Client: A leucine in one of the target's loops sits against my binder's first helix, with its backbone available for hydrogen bonds. The target is an SRPBCC domain-containing protein from Prosthecochloris: MKEIRTGITIHAPRDRVWEVLTDFSRYGEWNPLIPSVTGELAVGNRLQIHIRFPLLPAMPLETVVASLVPEEQFSWRGRLVSGQVAEGVHFFELRPESDNETTFVNRELFGGVATATMIWPLQQALAEGYRRMNRALKEYIESGSCFL

My starting design is a 93-residue minibinder: MDDYYDELFRGISPELYRQLSDLVVQFLFVYARAAERVAGLDPETARRALRYLRDTSKEPIGGIFANLDDPEAATAIVEKMRPVLAEQRALLA

Predicted structure:
Amino acid sequence: MKEIRTGITIHAPRDRVWEVLTDFSRYGEWNPLIPSVTGELAVGNRLQIHIRFPLLPAMPLETVVASLVPEEQFSWRGRLVSGQVAEGVHFFELRPESDNETTFVNRELFGGVATATMIWPLQQALAEGYRRMNRALKEYIESGSCFL
Amino acid sequence: MDDYYDELFRGISPELYRQLSDLVVQFLFVYARAAERVAGLDPETARRALRYLRDTSKEPIGGIFANLDDPEAATAIVEKMRPVLAEQRALLA
């Protein structure tokens, strides 16, 4: 199993970061990696997402919410199919550092037969996509754009 | 908020962006083809073949992302990668 893990520290309370992160209706305002999410965040629900990694074709994915712990984390499971089954679980995690400082961890675990062959060359595109999302979330919150 | 592509790839022409994207997609295709070709080989031979393809494309692909804000460097990467892709395709033909 291969993990891609990124993170960023955001100068905001955890509940503020959580509100922004779970308001899927406004993802198109700030999220360069995941411009749209349709569906409700509840374990077992299907979500329709669109995802745009750098230098890769934009693609729609259907995911299933795998976990939800309010203000701490949620995750969803997606499947890539190209004659073989490859699965990923994407985690969005918040860790409070202080009353006004939260670490956002953006990570994905990949399983399946294609991991050693396909994920390694994609690793740079995936990581850069995650880092761009992290920076955009930080900027959106810290600039006050989330209140507009 | 500015367009995602404008911020990430500032100064890169639409044509250069397409060339970089094509290179990344072609490496993915080579890996998919390699996986098909190694099916049924003994495990050690399969691992060596896949490691070779991974190792020969790891630095070129990483170089693309390290130089996204420099069009001259990105163009140089495209030119360096063409023969690498041609060699990999010939090995899998």
């Amino acid at each position: 199993m291969k993990e891609i893990r990124t993170g960023i520290t955001i100068h905001a309370p955890r509940d503020r970061v959580w509100e922004v992160l779970t308001d899927f209706s406004r993802y198109g305002e700030w999220n360069p990696l995941i411009p749209s999410v349709t569906g409700e965040l509840a374990v077992g629900n299907r979500l329709q997402i669109h995802i745009r990694f750098p230098l890769l074709p934009a693609m729609p994915l259907e995911t299933v919410v795998a976990s939800l712990v309010p203000e701490e984390q949620f995750s969803w499971r997606g499947r890539l199919v190209s004659g073989q089954v490859a699965e990923g679980v994407h985690f969005f995690e918040l860790r409070p550092e202080s009353d006004n400082e939260t670490t956002f961890v953006n990570r994905e675990l990949f399983g399946g037969v294609a991991t050693a062959t396909m994920i390694w060359p994609l690793q740079q595109a995936l990581a850069e996509g995650y880092r761009r999302m992290n920076r955009a979330l930080k900027e959106y919150i810290e600039s006050g754009s989330c209140f507009l | 908020m500015d367009d995602y592509y404008d911020e990430l790839f500032r100064g890169i022409s639409p044509e250069l962006y397409r060339q970089l994207s094509d290179l990344v997609v072609q490496f993915l295709f080579v890996y998919a083809r390699a996986a098909e070709r190694v099916a049924g080989l003994d495990p050690e031979t399969a691992r060596r073949a896949l490691r070779y393809l991974r190792d020969t494309s790891k630095e070129p692909i990483g170089g693309i992302f390290a130089n996204l804000d420099d069009p001259e460097a990105a163009t140089a990467i495209v030119e360096k990668m063409r023969p690498v892709l041609a060699e990999q395709r010939a090995l899998l033909a």

Consultant: That leucine is target L55, and the site continues onto a helical stretch around target T117, P121 and E128. Every structure and binding effect here is computed rather than measured. Each step is compared with the reference, the best design so far.

Client: Would L to Q at position 20 hurt how the binder sticks?

Consultant: Yes, it's predicted to hurt. Binder L20, in the first helix, rests against target L55. The variant has no reliable pose, so I can only infer that a polar amide suits that greasy neighbour less well. Leucine stays.

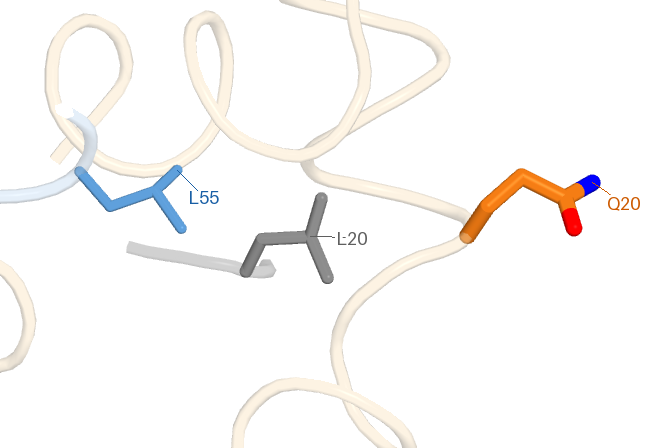
L to Q at position 20, overlaid on the earlier pose near target L55, with the old side chain gray, the new one orange and the target blue. These views use one predicted model apiece and draw its polar contacts as dashes; the text follows the consensus of the predictions, so the two can differ.

Client: True or false: S to L at position 21 changes binding very little.

Consultant: False; predicted binding deteriorates. Binder S21, on the same helix, touches target L55 and hydrogen-bonds to its backbone. A leucine side chain cannot make that bond, a likely cause, though the variant's placement is uncertain. Serine stays.

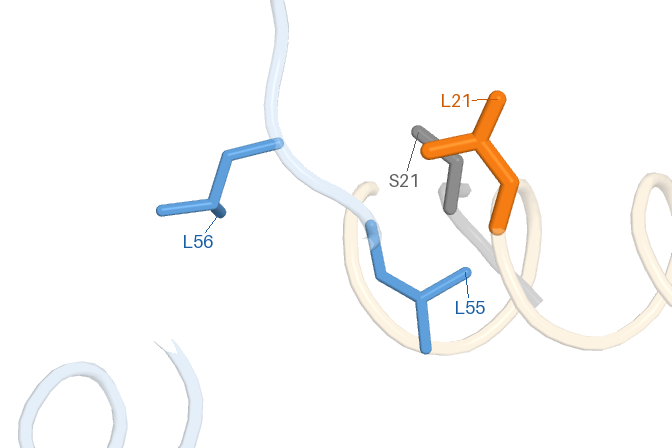
S to L at position 21, beside target L55 and L56.

Client: Does K to E at position 58 leave binding intact?

Consultant: Yes, essentially untouched in the prediction. Binder K58, in the second helix, lies against target W120. Tolerating a charge reversal suggests the positive charge matters little, but there is no trustworthy pose for the glutamate. The reference stands.

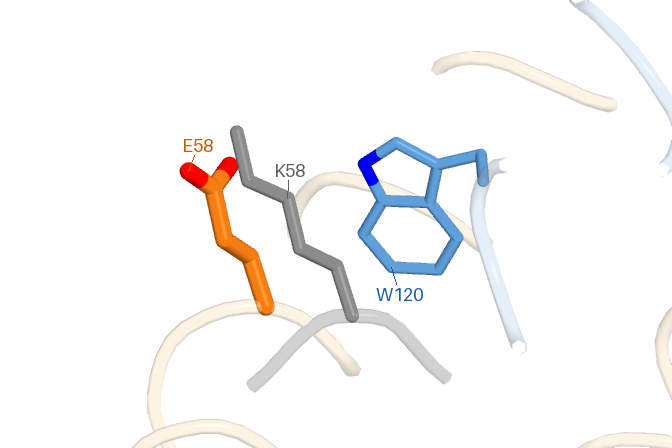
K to E at position 58, beside target W120.

Client: Does L to R at position 68 disrupt association?

Consultant: No, predicted association is greatly promoted, and this becomes the reference. Neither side chain at this loop position touches the target steadily, but the pose shifts. Binder V24 gains target L122, binder F27 gains target P121, and binder Y31 moves from target P121 to M118. Binder F9 and L20 lose target P54 and L55, respectively. The new seating may account for the gain, though the contacts don't show how arginine brings it about.

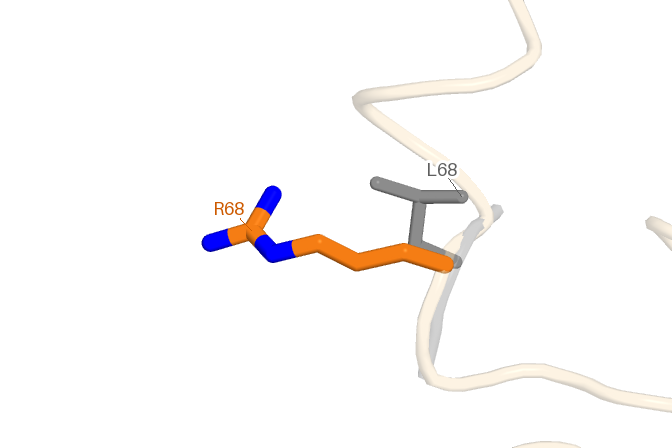
L to R at position 68, with the old binder overlaid on the new pose and no target residue near enough to draw.

Client: Is the variant with G to S at position 62 a poorer binder than the reference?

Consultant: No, it's modelled as equivalent. Binder G62, in the second helix, only grazes target P121, while serine sits against the ring. There seems to be room for a small side chain but little reward, so glycine stays.

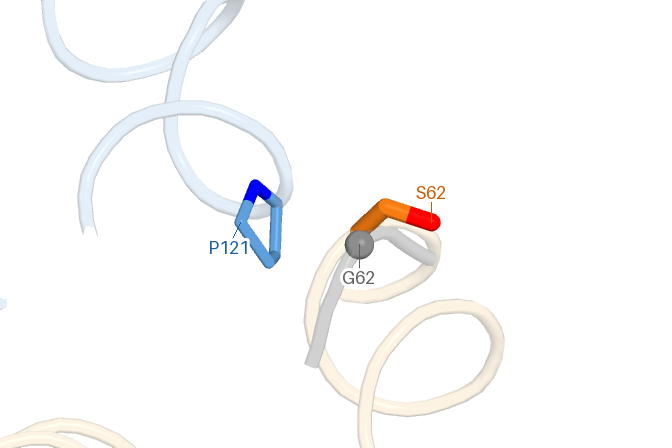
G to S at position 62, beside target P121.

Client: Can I order S to L at position 21 on this reference without worrying about losing binding?

Consultant: No, binding is predicted to drop sharply. Binder S21 still hydrogen-bonds to the backbone of target L55, and the leucine variant again cannot be placed reliably. Losses in both backgrounds suggest this spot needs a small hydrogen-bonding group. Serine stays.

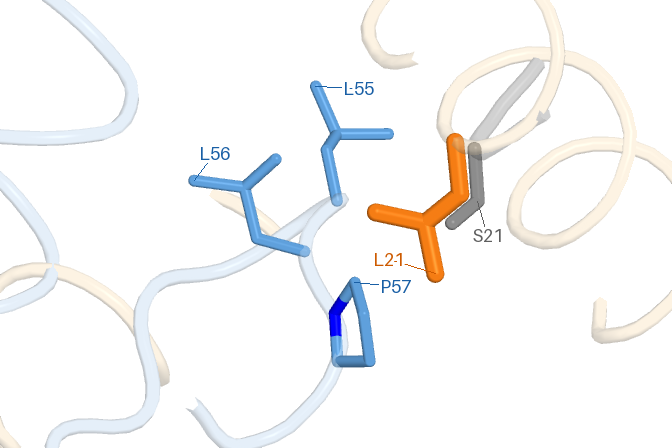
S to L at position 21, overlaid on the earlier pose near target L55, L56 and P57.

Client: Would R to I at position 54 hurt binding?

Consultant: No, I expect no real effect. Either side chain reaches from the second helix to target T117, so the contact probably depends on nonpolar atoms more than on charge. The reference keeps arginine.

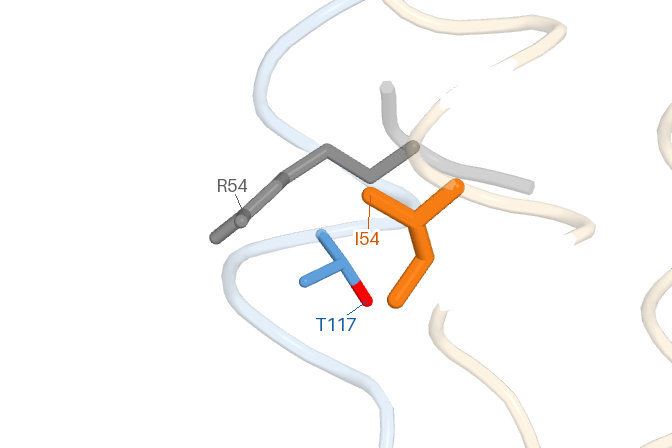
R to I at position 54, beside target T117.

Client: True or false: Y to N at position 31 makes little difference.

Consultant: False; computed binding improves. Binder Y31, in the first helix, meets target A114, T117 and M118. Asparagine keeps T117 and M118, while binder F27 gains target M118 and L122. Removing the bulky ring may let that nearby phenylalanine settle onto the hydrophobic surface. The substitution joins R68 in the reference.

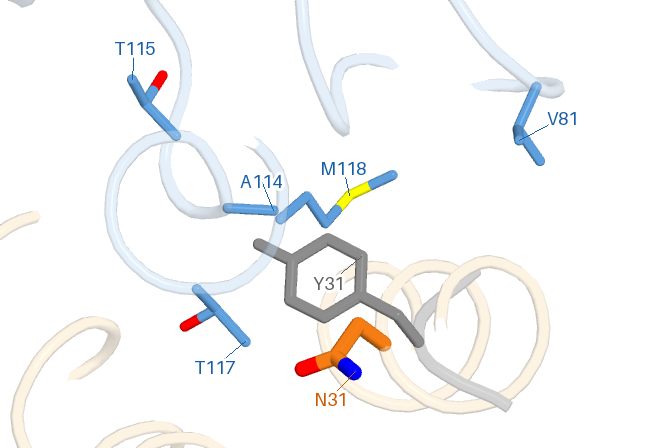
Y to N at position 31, with target A114, T117 and M118 among its neighbours.

Client: Does L to F at position 8 leave binding intact?

Consultant: No, it impairs predicted binding. Binder L8, in a loop, nestles against target P54, E128 and R132. Phenylalanine keeps the charged pair but loses the proline, perhaps because a flat ring fits less well than a branched chain. Leucine stays.

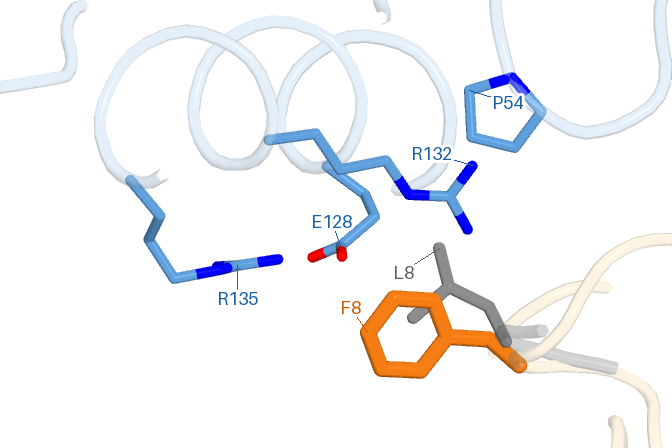
L to F at position 8, near target P54, E128, R132 and R135.

Client: Does L to W at position 8 disrupt association?

Consultant: Yes, modelled association weakens. Tryptophan touches and hydrogen-bonds to target E128, but gives up target P54 and R132. Both aromatics lose the proline, suggesting that leucine's fit is worth more than extra bulk or a new hydrogen bond. The reference is unchanged.

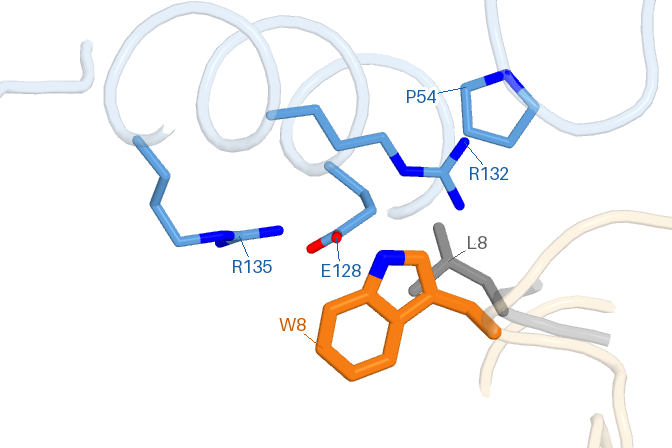
L to W at position 8, near target P54, E128, R132 and R135.

Client: Does L to F at position 50 make a poorer binder?

Consultant: No, an equivalent one by prediction. Binder L50, in the second helix, skims target V113, A114 and T117, and phenylalanine engages them more fully. Binder D6 also gains target P54, while binder K58 loses target W120. These changes may offset one another, and leucine stays.

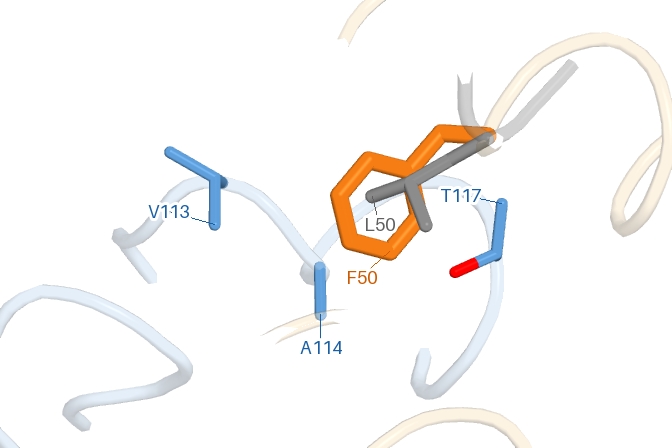
L to F at position 50, beside target V113, A114 and T117.

Client: Can I order F to L at position 9 without risking binding?

Consultant: No, expect a large drop. In the reference, binder F9 reaches from its loop to target L55. Leucine loses that contact and merely brushes target R132. Binder L50 gains target T117, and binder K58 loses target W120. The larger ring is probably needed to cover the target's leucine, so it stays.

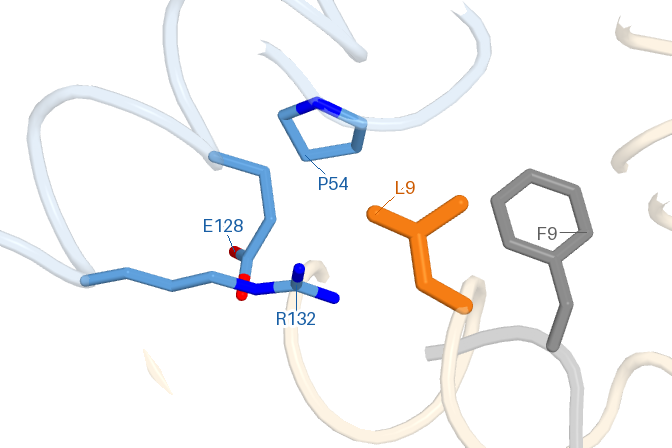
F to L at position 9, with the old binder overlaid on the new pose near target P54, E128 and R132.

Client: Would I to V at position 61 hurt how it sticks?

Consultant: No, the prediction shows no real effect. Both residues, in the second helix, contact target P121 and L122, although binder L28 loses target L122 in the variant. The shorter branched chain appears sufficient, but isoleucine is retained.

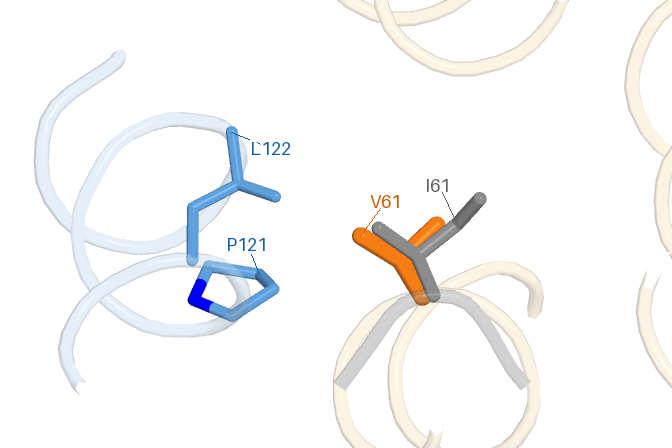
I to V at position 61, beside target P121 and L122.

Client: True or false: L to F at position 53 changes binding very little.

Consultant: False; predicted binding improves, and F53 enters the reference. Binder L53, in the second helix, has no consistent target contact, and phenylalanine only just reaches target T117. Binder E36 gains target V81, while binder F27 and K58 lose target P121 and W120, respectively. The ring might adjust how the binder's helices sit, but the contacts don't clearly explain the gain.

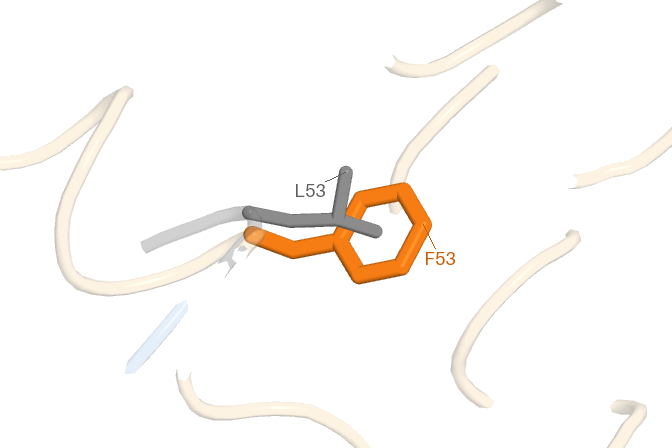
L to F at position 53, with no target residue near enough to draw.

Client: Does A to E at position 39 leave binding intact?

Consultant: Yes, computed binding is essentially untouched. Binder A39, in the first helix, lightly touches target Q84 and V85. Glutamate hydrogen-bonds to target S82 and leans on V85. Binder Y5 gains target R52 and F53, including a hydrogen bond to the R52 backbone. However, binder D6 loses its salt bridge to target R132, and binder L28 and N31 lose target M118. The trade looks even, so alanine stays.

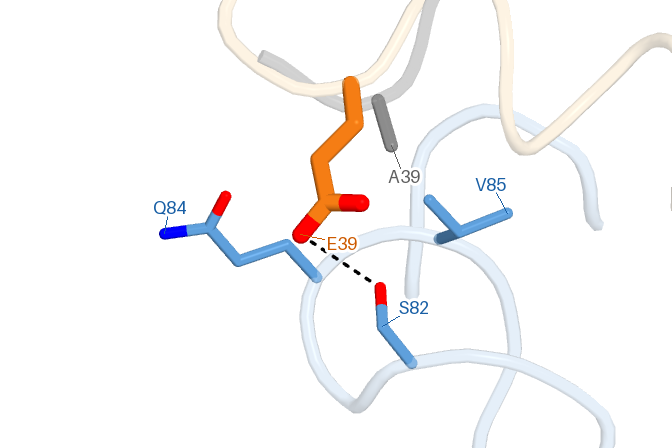
A to E at position 39, beside target S82, Q84 and V85.

Client: Which design comes out best overall?

Consultant: The one combining L to R at position 68, Y to N at position 31 and L to F at position 53, which is predicted to bind far better than the start: MDDYYDELFRGISPELYRQLSDLVVQFLFVNARAAERVAGLDPETARRALRYFRDTSKEPIGGIFANRDDPEAATAIVEKMRPVLAEQRALLA

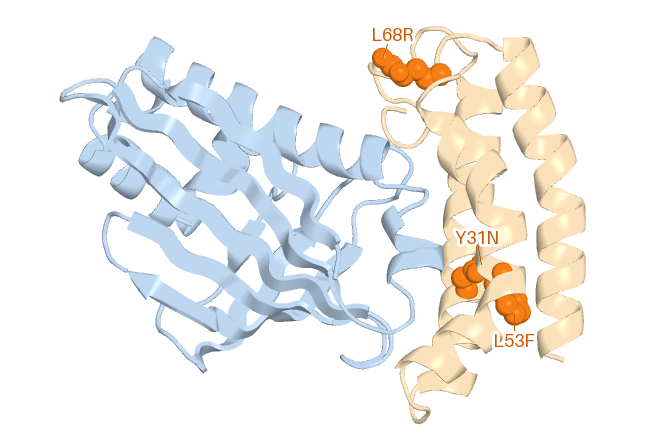
The final complex, with the target pale blue, the binder pale orange and the substituted side chains as orange spheres.

Client: So what does this target want from a binder?

Consultant: The predictions favor enclosing target L55 with binder F9, Y17, V24 and I64, while binder Y17 and S21 hydrogen-bond to its backbone. They favor leucine at binder position 8, against target P54, E128 and R132. In the confidently modelled final interface, hydrophobic binder F27, L28 and I61 cover the patch formed by target M118, P121 and L122.

On the binder, asparagine is preferred to tyrosine at 31, and R68 and F53 help despite little or no direct contact. The substitutions at 39, 50, 54, 58, 61 and 62 make little predicted difference, even where they add contacts. The predictions argue against aromatics at 8, shrinking the ring at 9 to leucine, replacing serine with leucine at 21 and, at least in the starting pose, glutamine at 20.